A binder for this site has to solve two chemical problems at once: it must satisfy exposed carboxylates and backbone polar groups, which are costly to strip of water, while covering the nonpolar side chains beside them. The target is a DUF2158 domain-containing protein from Alphaproteobacteria, possibly a single domain of it, and the binder is an antibody Fv. All structures and effects on binding here come from computer prediction, not measurement.

Target: MNETPWHMAYVEESKPDTYAPGAIVTLVTDGPDMAVIDHCAACNMVTVCWFDQNGYNEQVLPVEVLIDI

Starting Fv: VH: EVQLVESGGGLVQPGGSLRLSCAASGFTISDYSMHWVRQAPGKGLEWVASINPKRGRTSYADSVKGRFTISADTSKNTAYLQMNSLRAEDTAVYYCARSDLGTIEGANYFDYWGQGTLVTVSS VL: DIQMTQSPSSLSASVGDRVTITCRASQSILNFLAWYQQKPGKAPKLLIYSTSNLASGVPSRFSGSRSGTDFTLTISSLQPEDFATYYCQQNYKLPFTFGQGTKVEIK

In silico complex, binder last:
């Protein structure tokens, strides 16, 4: 049963290109692990936060430079 | 004290294969991304491939996809580039480089480079 | 792919001159840009990362700046050891791409 190829690649759930708050992402080029605070789908910008040796950091990045992990 | 030493370059015929090594010292490669960047004689720099040894994630320039394979052996602190189906246009000095993963805006610049190894592909 | 276009391809200058090299990205890359110096027969050396930060050991006569998608490397007072080829590189997304280089020659 589970061997049946799944041809529902066109399922009605078209995932919007948004990350939920709390999702863990990194740079497509690799980088630190970051948590999503907010994703502005209309502007394709994601606010992320992370901790490093400088303490807490927060930055707004285009969605295109991020991947979930 | 950070040092990258490439080896394995040489003369090879078109269609041949060669394996480059990049031995790292002064740091642990699993904490960084490792890269191969090449420079044809008299030409500019061209990125070839990257690996994150900790995650095993790899990436390749379109010009080498399907022919080249980057890998890492963290127990030997060494990155590799397996080059198959070599062509004349692959003739270059091949540099190994590393990049930091620790900060977002400073990530992925090549802060240390080896001295390079020459690969010549000619019949 | 993001194309990085350097200008000029080469320049001649005298010791003490102020030298400016520009690099234009084909799209926004924020501050994800580095500059490298390469002398003949040597590996490239990182000069500037994240647009304007000097790499360790780089003299303060080097500086970097950005206006939109135009990036500038400035050498405030050219020294004999600065005659080299300079490359910009974007690390905004894959594939990593370099400018074609700018050769700085002695006049």
């Amino acid at each position: 049963m589970n061997e049946t190829p799944w041809h529902m690649a066109y399922v009605e759930e078209s995932k919007p290109d948004t990350y939920a708050p709390g999702a863990i992402v990194t740079l497509v080029t690799d980088g630190p692990d970051m948590a999503v605070i907010d994703h502005c789908a209309a502007c394709n910008m994601v606010t992320v936060c992370w901790f490093d040796q400088n303490g807490y950091n927060e930055q707004v990045l285009p969605v295109e430079v991020l991947i979930d992990i | 004290e950070v040092q990258l030493v490439e080896s394995g370059g040489g003369l090879v015929q078109p269609g041949g294969s060669l394996r480059l090594s990049c031995a790292a010292s002064g740091f642990t490669i699993s904490d960084y991304s490792m890269h191969w960047v090449r420079q044809a004689p008299g030409k500019g720099l061209e990125w070839v491939a990257s690996i994150n040894p900790k995650r095993g994630r790899t990436s390749y320039a379109d010009s080498v996809k399907g022919r080249f394979t980057i890998s890492a052996d963290t127990s030997k602190n060494t990155a590799y580039l397996q080059m198959n189906s070599l062509r004349a246009e692959d003739t270059a000095v091949y540099y190994c480089a590393r990049s930091d993963l620790g900060t977002i805006e400073g990530a992925n610049y090549f802060d240390y480079w080896g001295q390079g190894t020459l690969v010549t592909v000619s019949s | 792919d993001i194309q990085m276009t350097q200008s000029p391809s080469s320049l001649s200058a005298s010791v003490g001159d102020r030298v400016t090299i520009t690099c234009r990205a084909s799209q926004s890359i924020l501050n994800f840009l580095a500059w490298y110096q390469q002398k003949p027969g040597k590996a490239p050396k990182l000069l500037i990362y994240s647009t304007s930060n000097l790499a360790s050991g780089v003299p303060s006569r080097f500086s970097g700046s950005r206006s939109g998608t135009d990036f500038t490397l400035t050498i405030s007072s050219l020294q004999p050891e600065d005659f080299a080829t300079y490359y910009c590189q974007q690390n905004y997304k894959l594939p990593f791409t370099f400018g074609q280089g700018t050769k700085v020659e002695i006049k």

Numbering is sequential along each chain. Binder residues are marked VH or VL, and all others belong to the target. Initially, VH CDR-H2 meets Asp30 and Asp33, CDR-H3 reaches the nonpolar patch around Trp50, and VL covers Thr29, Pro62, Glu64 and Val65.

The first variant changes VH Gly102 to Lys in CDR-H3, where the glycine only grazes Pro32 and Asp52. Looking at this change, the predicted binding verdict is favorable, and it becomes the running best. The lysine lies loosely against those residues, Trp50 and Gln53. Its positive charge may suit the surroundings of Asp52, although no salt bridge appears.

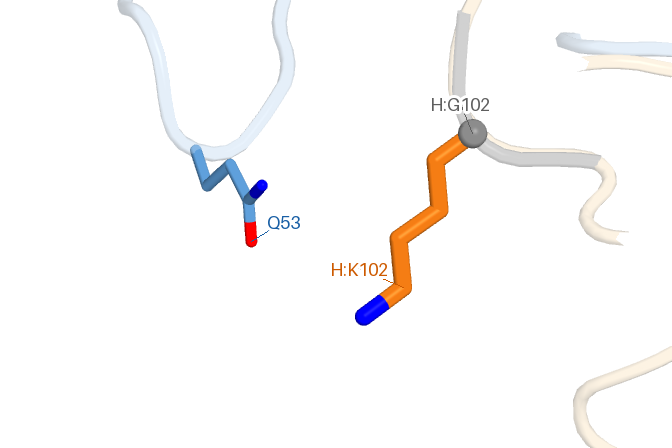
VH Gly102 to Lys near Gln53, with the old side chain gray, the new one orange and target residues blue. Here and below, any dashes link polar atoms that lie close in one sampled model; the description keeps to bonds found in a majority of the models.

Next come VH Arg57 to Ser, VH Thr103 to His and VH Ile104 to Leu together. The arginine, in CDR-H2, pairs with Asp30 and hydrogen-bonds to the Leu27 and Val28 backbone. The threonine skirts Pro32 and Asp52, while the isoleucine rests on Pro32, Met34, Trp50, Gln59 and Leu61. This variant is dropped, with weaker predicted binding. All the replacements make only faint contact, and VL Tyr92 leaves Pro62. Both polar anchoring and nonpolar fit deteriorate, so the blame cannot be assigned.

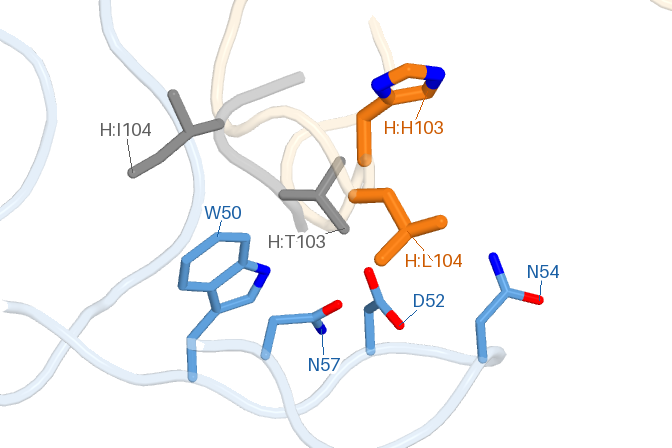
VH Ile104 to Leu and VH Thr103 to His, with target Trp50, Asp52, Asn54 and Asn57.

VH Arg57 to Ser is then combined with VL Tyr92 to His and VL Lys93 to Gly. In CDR-L3, the tyrosine covers Pro62, Glu64 and Val65 and hydrogen-bonds to Glu64, with which the lysine forms a salt bridge. Carrying these changes, the binder is predicted to bind worse than the running best. The serine loses contact, the histidine keeps only Val65, and the glycine brushes Val28 and Thr29. VH Arg55 gains Thr26, but that probably cannot offset the contacts lost around Asp30 and Glu64.

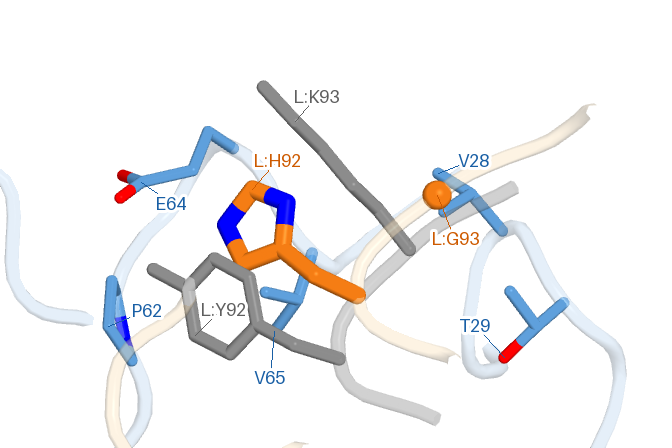
VL Tyr92 to His and VL Lys93 to Gly, with Val28, Thr29, Pro62, Glu64 and Val65.

Changing VH Thr103 to Val swaps a hydroxyl for a methyl at the edge of Pro32 and Asp52. Here the computed verdict is unfavorable. Valine makes no lasting contact, and VH Ile104 loses Gln59. Because the two side chains have similar shapes, the hydroxyl probably matters, perhaps by suiting the polar surroundings or steadying the loop.

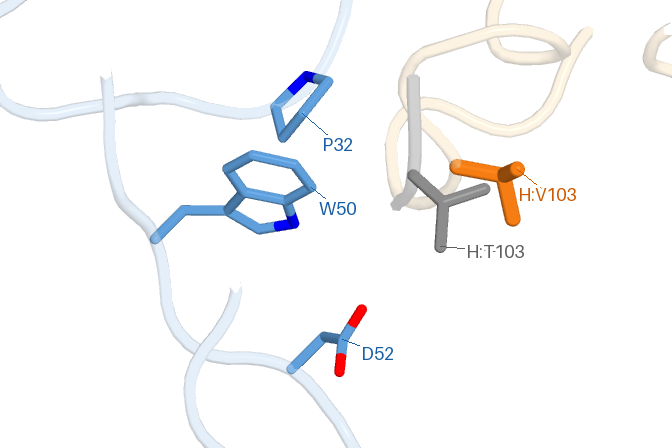
VH Thr103 to Val, with Pro32, Trp50 and Asp52.

VH Leu101, which lies against Asp30 and Gly31, is changed to Lys. The variant brings no predicted gain or loss and is not kept. Lysine retains Gly31 but forms no salt bridge with Asp30, and VL Tyr92 slips off Pro62. Its methylene groups may stand in for part of the leucine.

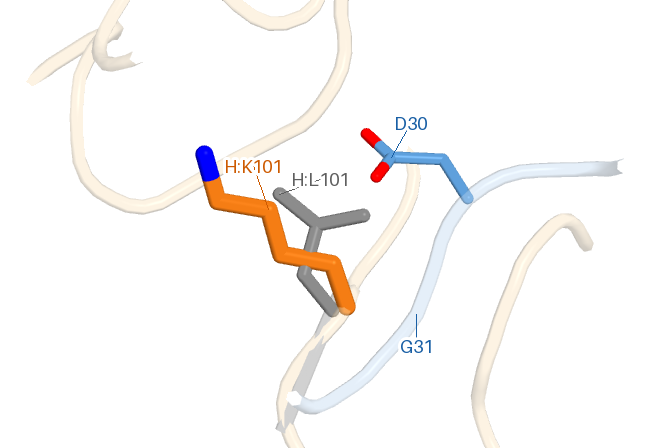
VH Leu101 to Lys, with Asp30 and Gly31.

VH Gly56, a CDR-H2 residue with no persistent target contact, becomes Phe. Carrying this change, the binder is expected to bind like the running best, which stays in place. The ring also misses the target, so it presumably buries nothing useful. VH Ile104 loses Leu61 without evident cost.

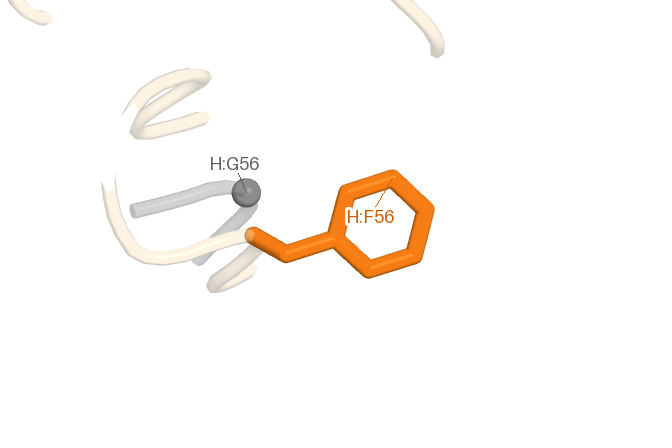
VH Gly56 to Phe, with no target residue close enough to draw.

Another variant joins VH Leu101 to Ala, VH Ala107 to Pro and VL Tyr92 to His. The leucine covers Asp30 and Gly31, the original alanine sits lightly by these and Leu27, and the tyrosine spans Pro62, Glu64 and Val65. Taken together, the predicted verdict is strongly unfavorable, and the set is discarded. The complex cannot be modelled reliably, so new contacts are unknown. Shrinking two contact residues while constraining CDR-H3 could be responsible, but no change is isolated.

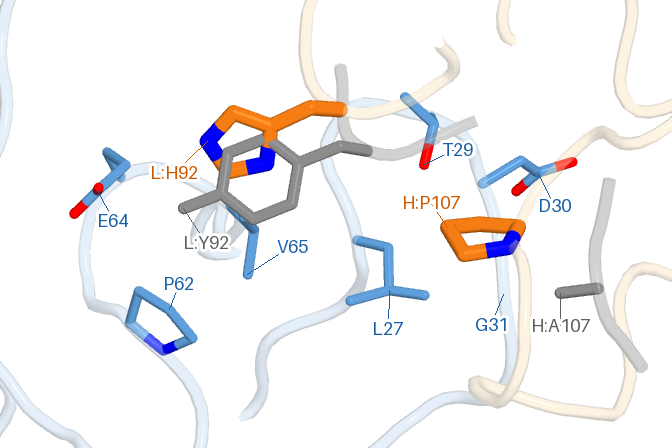
VL Tyr92 to His and VH Ala107 to Pro, with Leu27, Thr29 to Gly31, Pro62, Glu64 and Val65.

VH Asn52 in CDR-H2 sits against Asp30 and hydrogen-bonds to it. The variant changing it to Phe is a drop, predicted to bind far worse. No trustworthy binding arrangement emerges. A phenyl ring cannot replace the amide as a hydrogen-bond donor and may crowd the carboxylate, a plausible reason for so large an effect from one change.

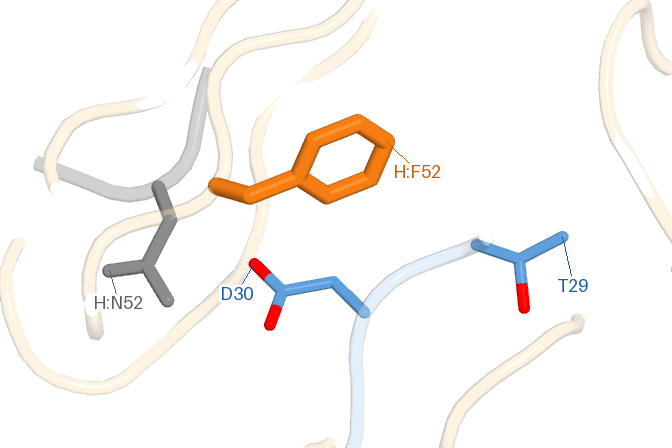
VH Asn52 to Phe, overlaid on the earlier complex beside Thr29 and Asp30.

VH Gly56 to Pro now accompanies VL Leu30 to His and VL Tyr92 to Phe. The glycine is clear of the target, the CDR-L1 leucine touches Pro62, and the tyrosine offers its hydroxyl to Glu64. With these changes, modelled binding is worse than for the running best. Proline stays out of contact, histidine keeps Pro62, and phenylalanine preserves the tyrosine's packing. However, Glu64 loses both the hydrogen bond and its salt bridge to VL Lys93. That may explain the decline, though proline could also strain CDR-H2.

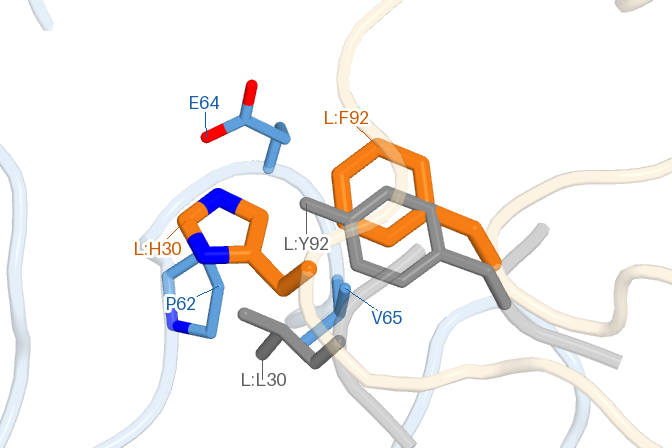
VL Tyr92 to Phe and VL Leu30 to His, with Pro62, Glu64 and Val65.

VH Thr103, on the fringe of Pro32 and Asp52, is next changed to Ile. Looking at this change, the predicted verdict is unfavorable. Like valine, isoleucine finds no stable contact, and this time VH Asn108 loses a hydrogen bond to Thr29. Both results suggest that this position prefers a small polar side chain to a branched hydrocarbon.

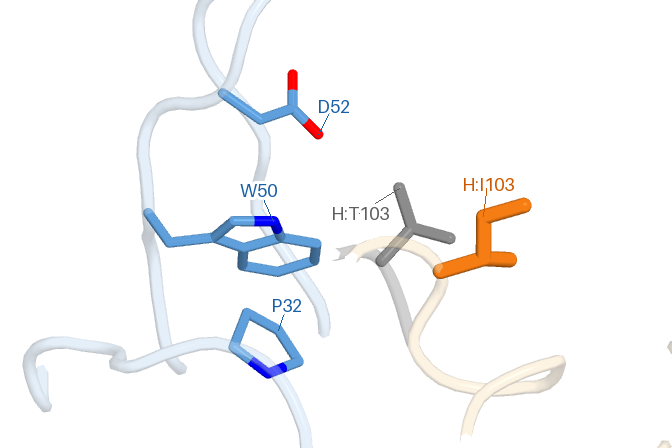
VH Thr103 to Ile, with Pro32, Trp50 and Asp52.

VL Leu94, which meets Thr29 from CDR-L3, becomes Tyr. The variant neither gains nor loses in predicted binding and is set aside. Tyrosine also meets Thr29, while VH Arg55 picks up Ile69 and VL Tyr92 gives up Pro62. Either side chain seems sufficient to cover the threonine.

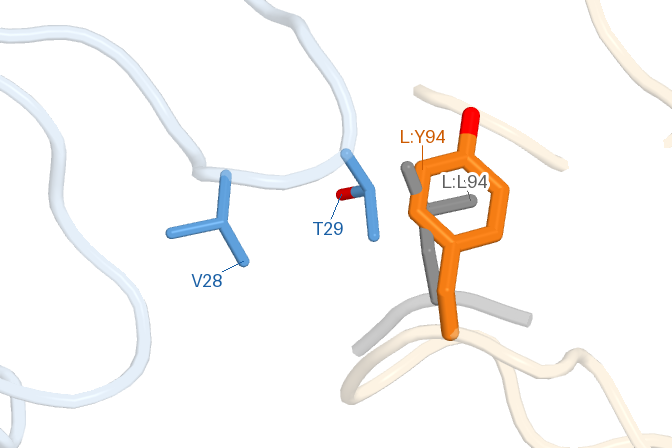
VL Leu94 to Tyr, with Val28 and Thr29.

In CDR-H1, VH Ser33 just reaches Asp30 and is changed to Arg. Carrying it, the binder is predicted to bind worse than the running best. Yet the arginine forms a salt bridge with Asp30, lies against it and Thr29, and hydrogen-bonds to the Thr29 backbone. The contacts do not explain the result. Possibly a bulky cation is costly to bury beside a carboxylate that already has partners.

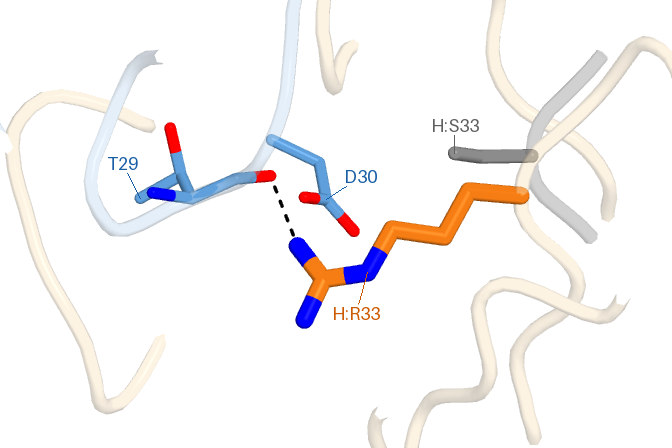
VH Ser33 to Arg, with Thr29 and Asp30.

The next variant combines VH Ile104 to Pro, VH Ala107 to Gly and VL Leu30 to Tyr. The isoleucine occupies the Trp50 patch, the alanine borders Leu27, Asp30 and Gly31, and the leucine touches Pro62. The computed verdict is favorable, and all three changes enter the running best. Proline keeps Pro32, Met34, Trp50 and Leu61, trading Gln59 for Leu27. Glycine grazes only Leu27, and tyrosine retains Pro62. VL Phe32 gains Val65, while VH Asn108 loses a hydrogen bond to Thr29. A compact ring may seat well in the patch, with glycine letting the loop adjust, but the credit belongs to the set.

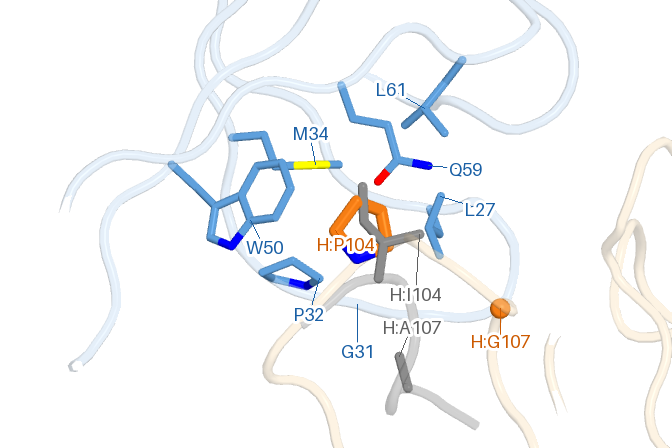
VH Ile104 to Pro and VH Ala107 to Gly, with Leu27, Pro32, Met34, Trp50, Gln59 and Leu61.

VL Lys93 to Leu replaces the salt-bridge partner of Glu64. This variant is a keeper, with better predicted binding, and becomes the running best. Leucine lies against Glu64, and VL Phe32 loses Val65. An exposed ion pair often barely repays its desolvation, so covering the glutamate's methylenes may be worth more. Glycine, tried here earlier among other changes, offers no such cover.

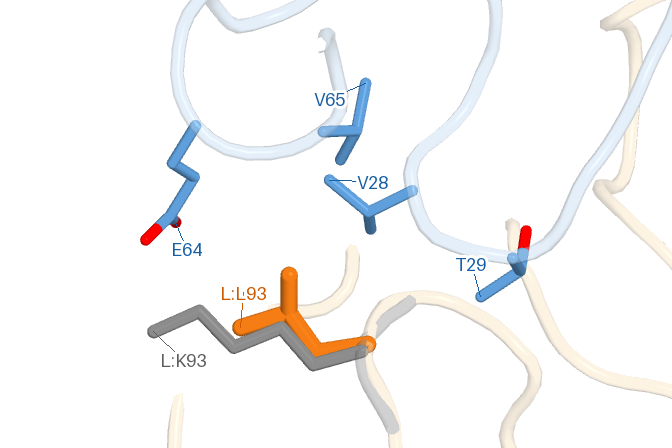
VL Lys93 to Leu, with Val28, Thr29, Glu64 and Val65.

VH Arg57 to Gln is then paired with VL Tyr30 to Asn and VL Phe32 to Ile. The arginine now hydrogen-bonds to the Val28 backbone, the tyrosine covers Pro62, and the phenylalanine grazes Leu61. Carrying these changes, the binder is predicted to bind far worse than the running best. Glutamine only skims Thr26 to Val28 and Ile69, both new VL residues lose the target, and VL Tyr92 leaves Pro62. New contacts from VH Ser33 to Asp30 and VH Arg55 to Thr26 apparently cannot compensate for uncovering Pro62 and losing the backbone bond.

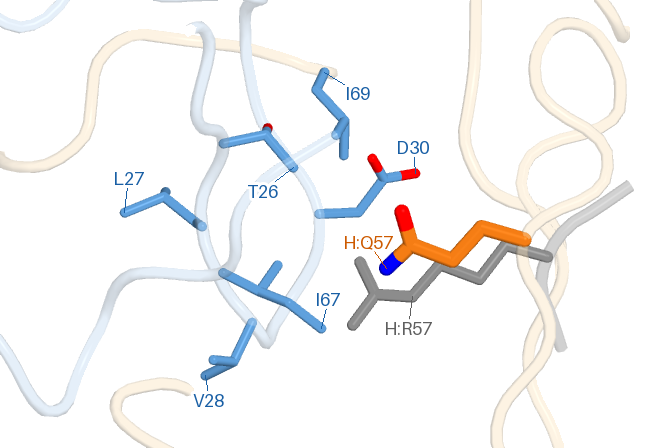
VH Arg57 to Gln, with Thr26, Leu27, Val28, Asp30, Ile67 and Ile69.

The best design overall carries VH Gly102 to Lys, VH Ile104 to Pro, VH Ala107 to Gly, VL Leu30 to Tyr and VL Lys93 to Leu. Its interface is modelled with confidence, and it is predicted to bind far better than the start.

Final Fv: VH: EVQLVESGGGLVQPGGSLRLSCAASGFTISDYSMHWVRQAPGKGLEWVASINPKRGRTSYADSVKGRFTISADTSKNTAYLQMNSLRAEDTAVYYCARSDLKTPEGGNYFDYWGQGTLVTVSS VL: DIQMTQSPSSLSASVGDRVTITCRASQSIYNFLAWYQQKPGKAPKLLIYSTSNLASGVPSRFSGSRSGTDFTLTISSLQPEDFATYYCQQNYLLPFTFGQGTKVEIK

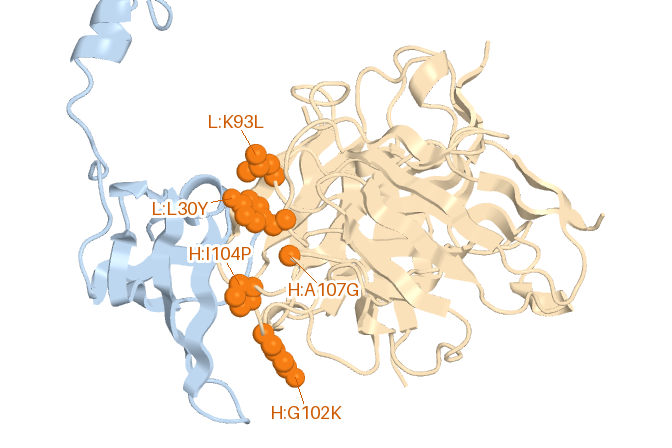
The final complex, with the target pale blue, the binder pale orange and changed side chains as orange spheres.

The predictions favor small hydrogen-bond donors around Asp30, namely VH Ser33 and VH Asn52, with VH Asn108 binding the Thr29 and Asp30 backbone. VH Arg55 pairs with Asp33, and VH Arg57 holds the Val28 backbone; every variant replacing the latter fares worse, though always alongside other changes. In CDR-H3, they favor VH Lys102, whose backbone finally hydrogen-bonds to Trp50, polar VH Thr103, and a compact nonpolar VH Pro104, accompanied by VH Gly107, on the Trp50 patch. On the other side, VL Tyr30 and VL Tyr92 cover Pro62, while Glu64 takes the VL Tyr92 hydroxyl and nonpolar contact from VL Leu93. VL Leu94 and VL Phe96 cover Thr29.

The predictions disfavor bulky replacements at VH positions 33 and 52, branched hydrocarbons at VH position 103, and combinations that strip the cover from Pro62. They also caution against assuming that every carboxylate needs a positive partner: here, fit appears to matter more than an extra salt bridge.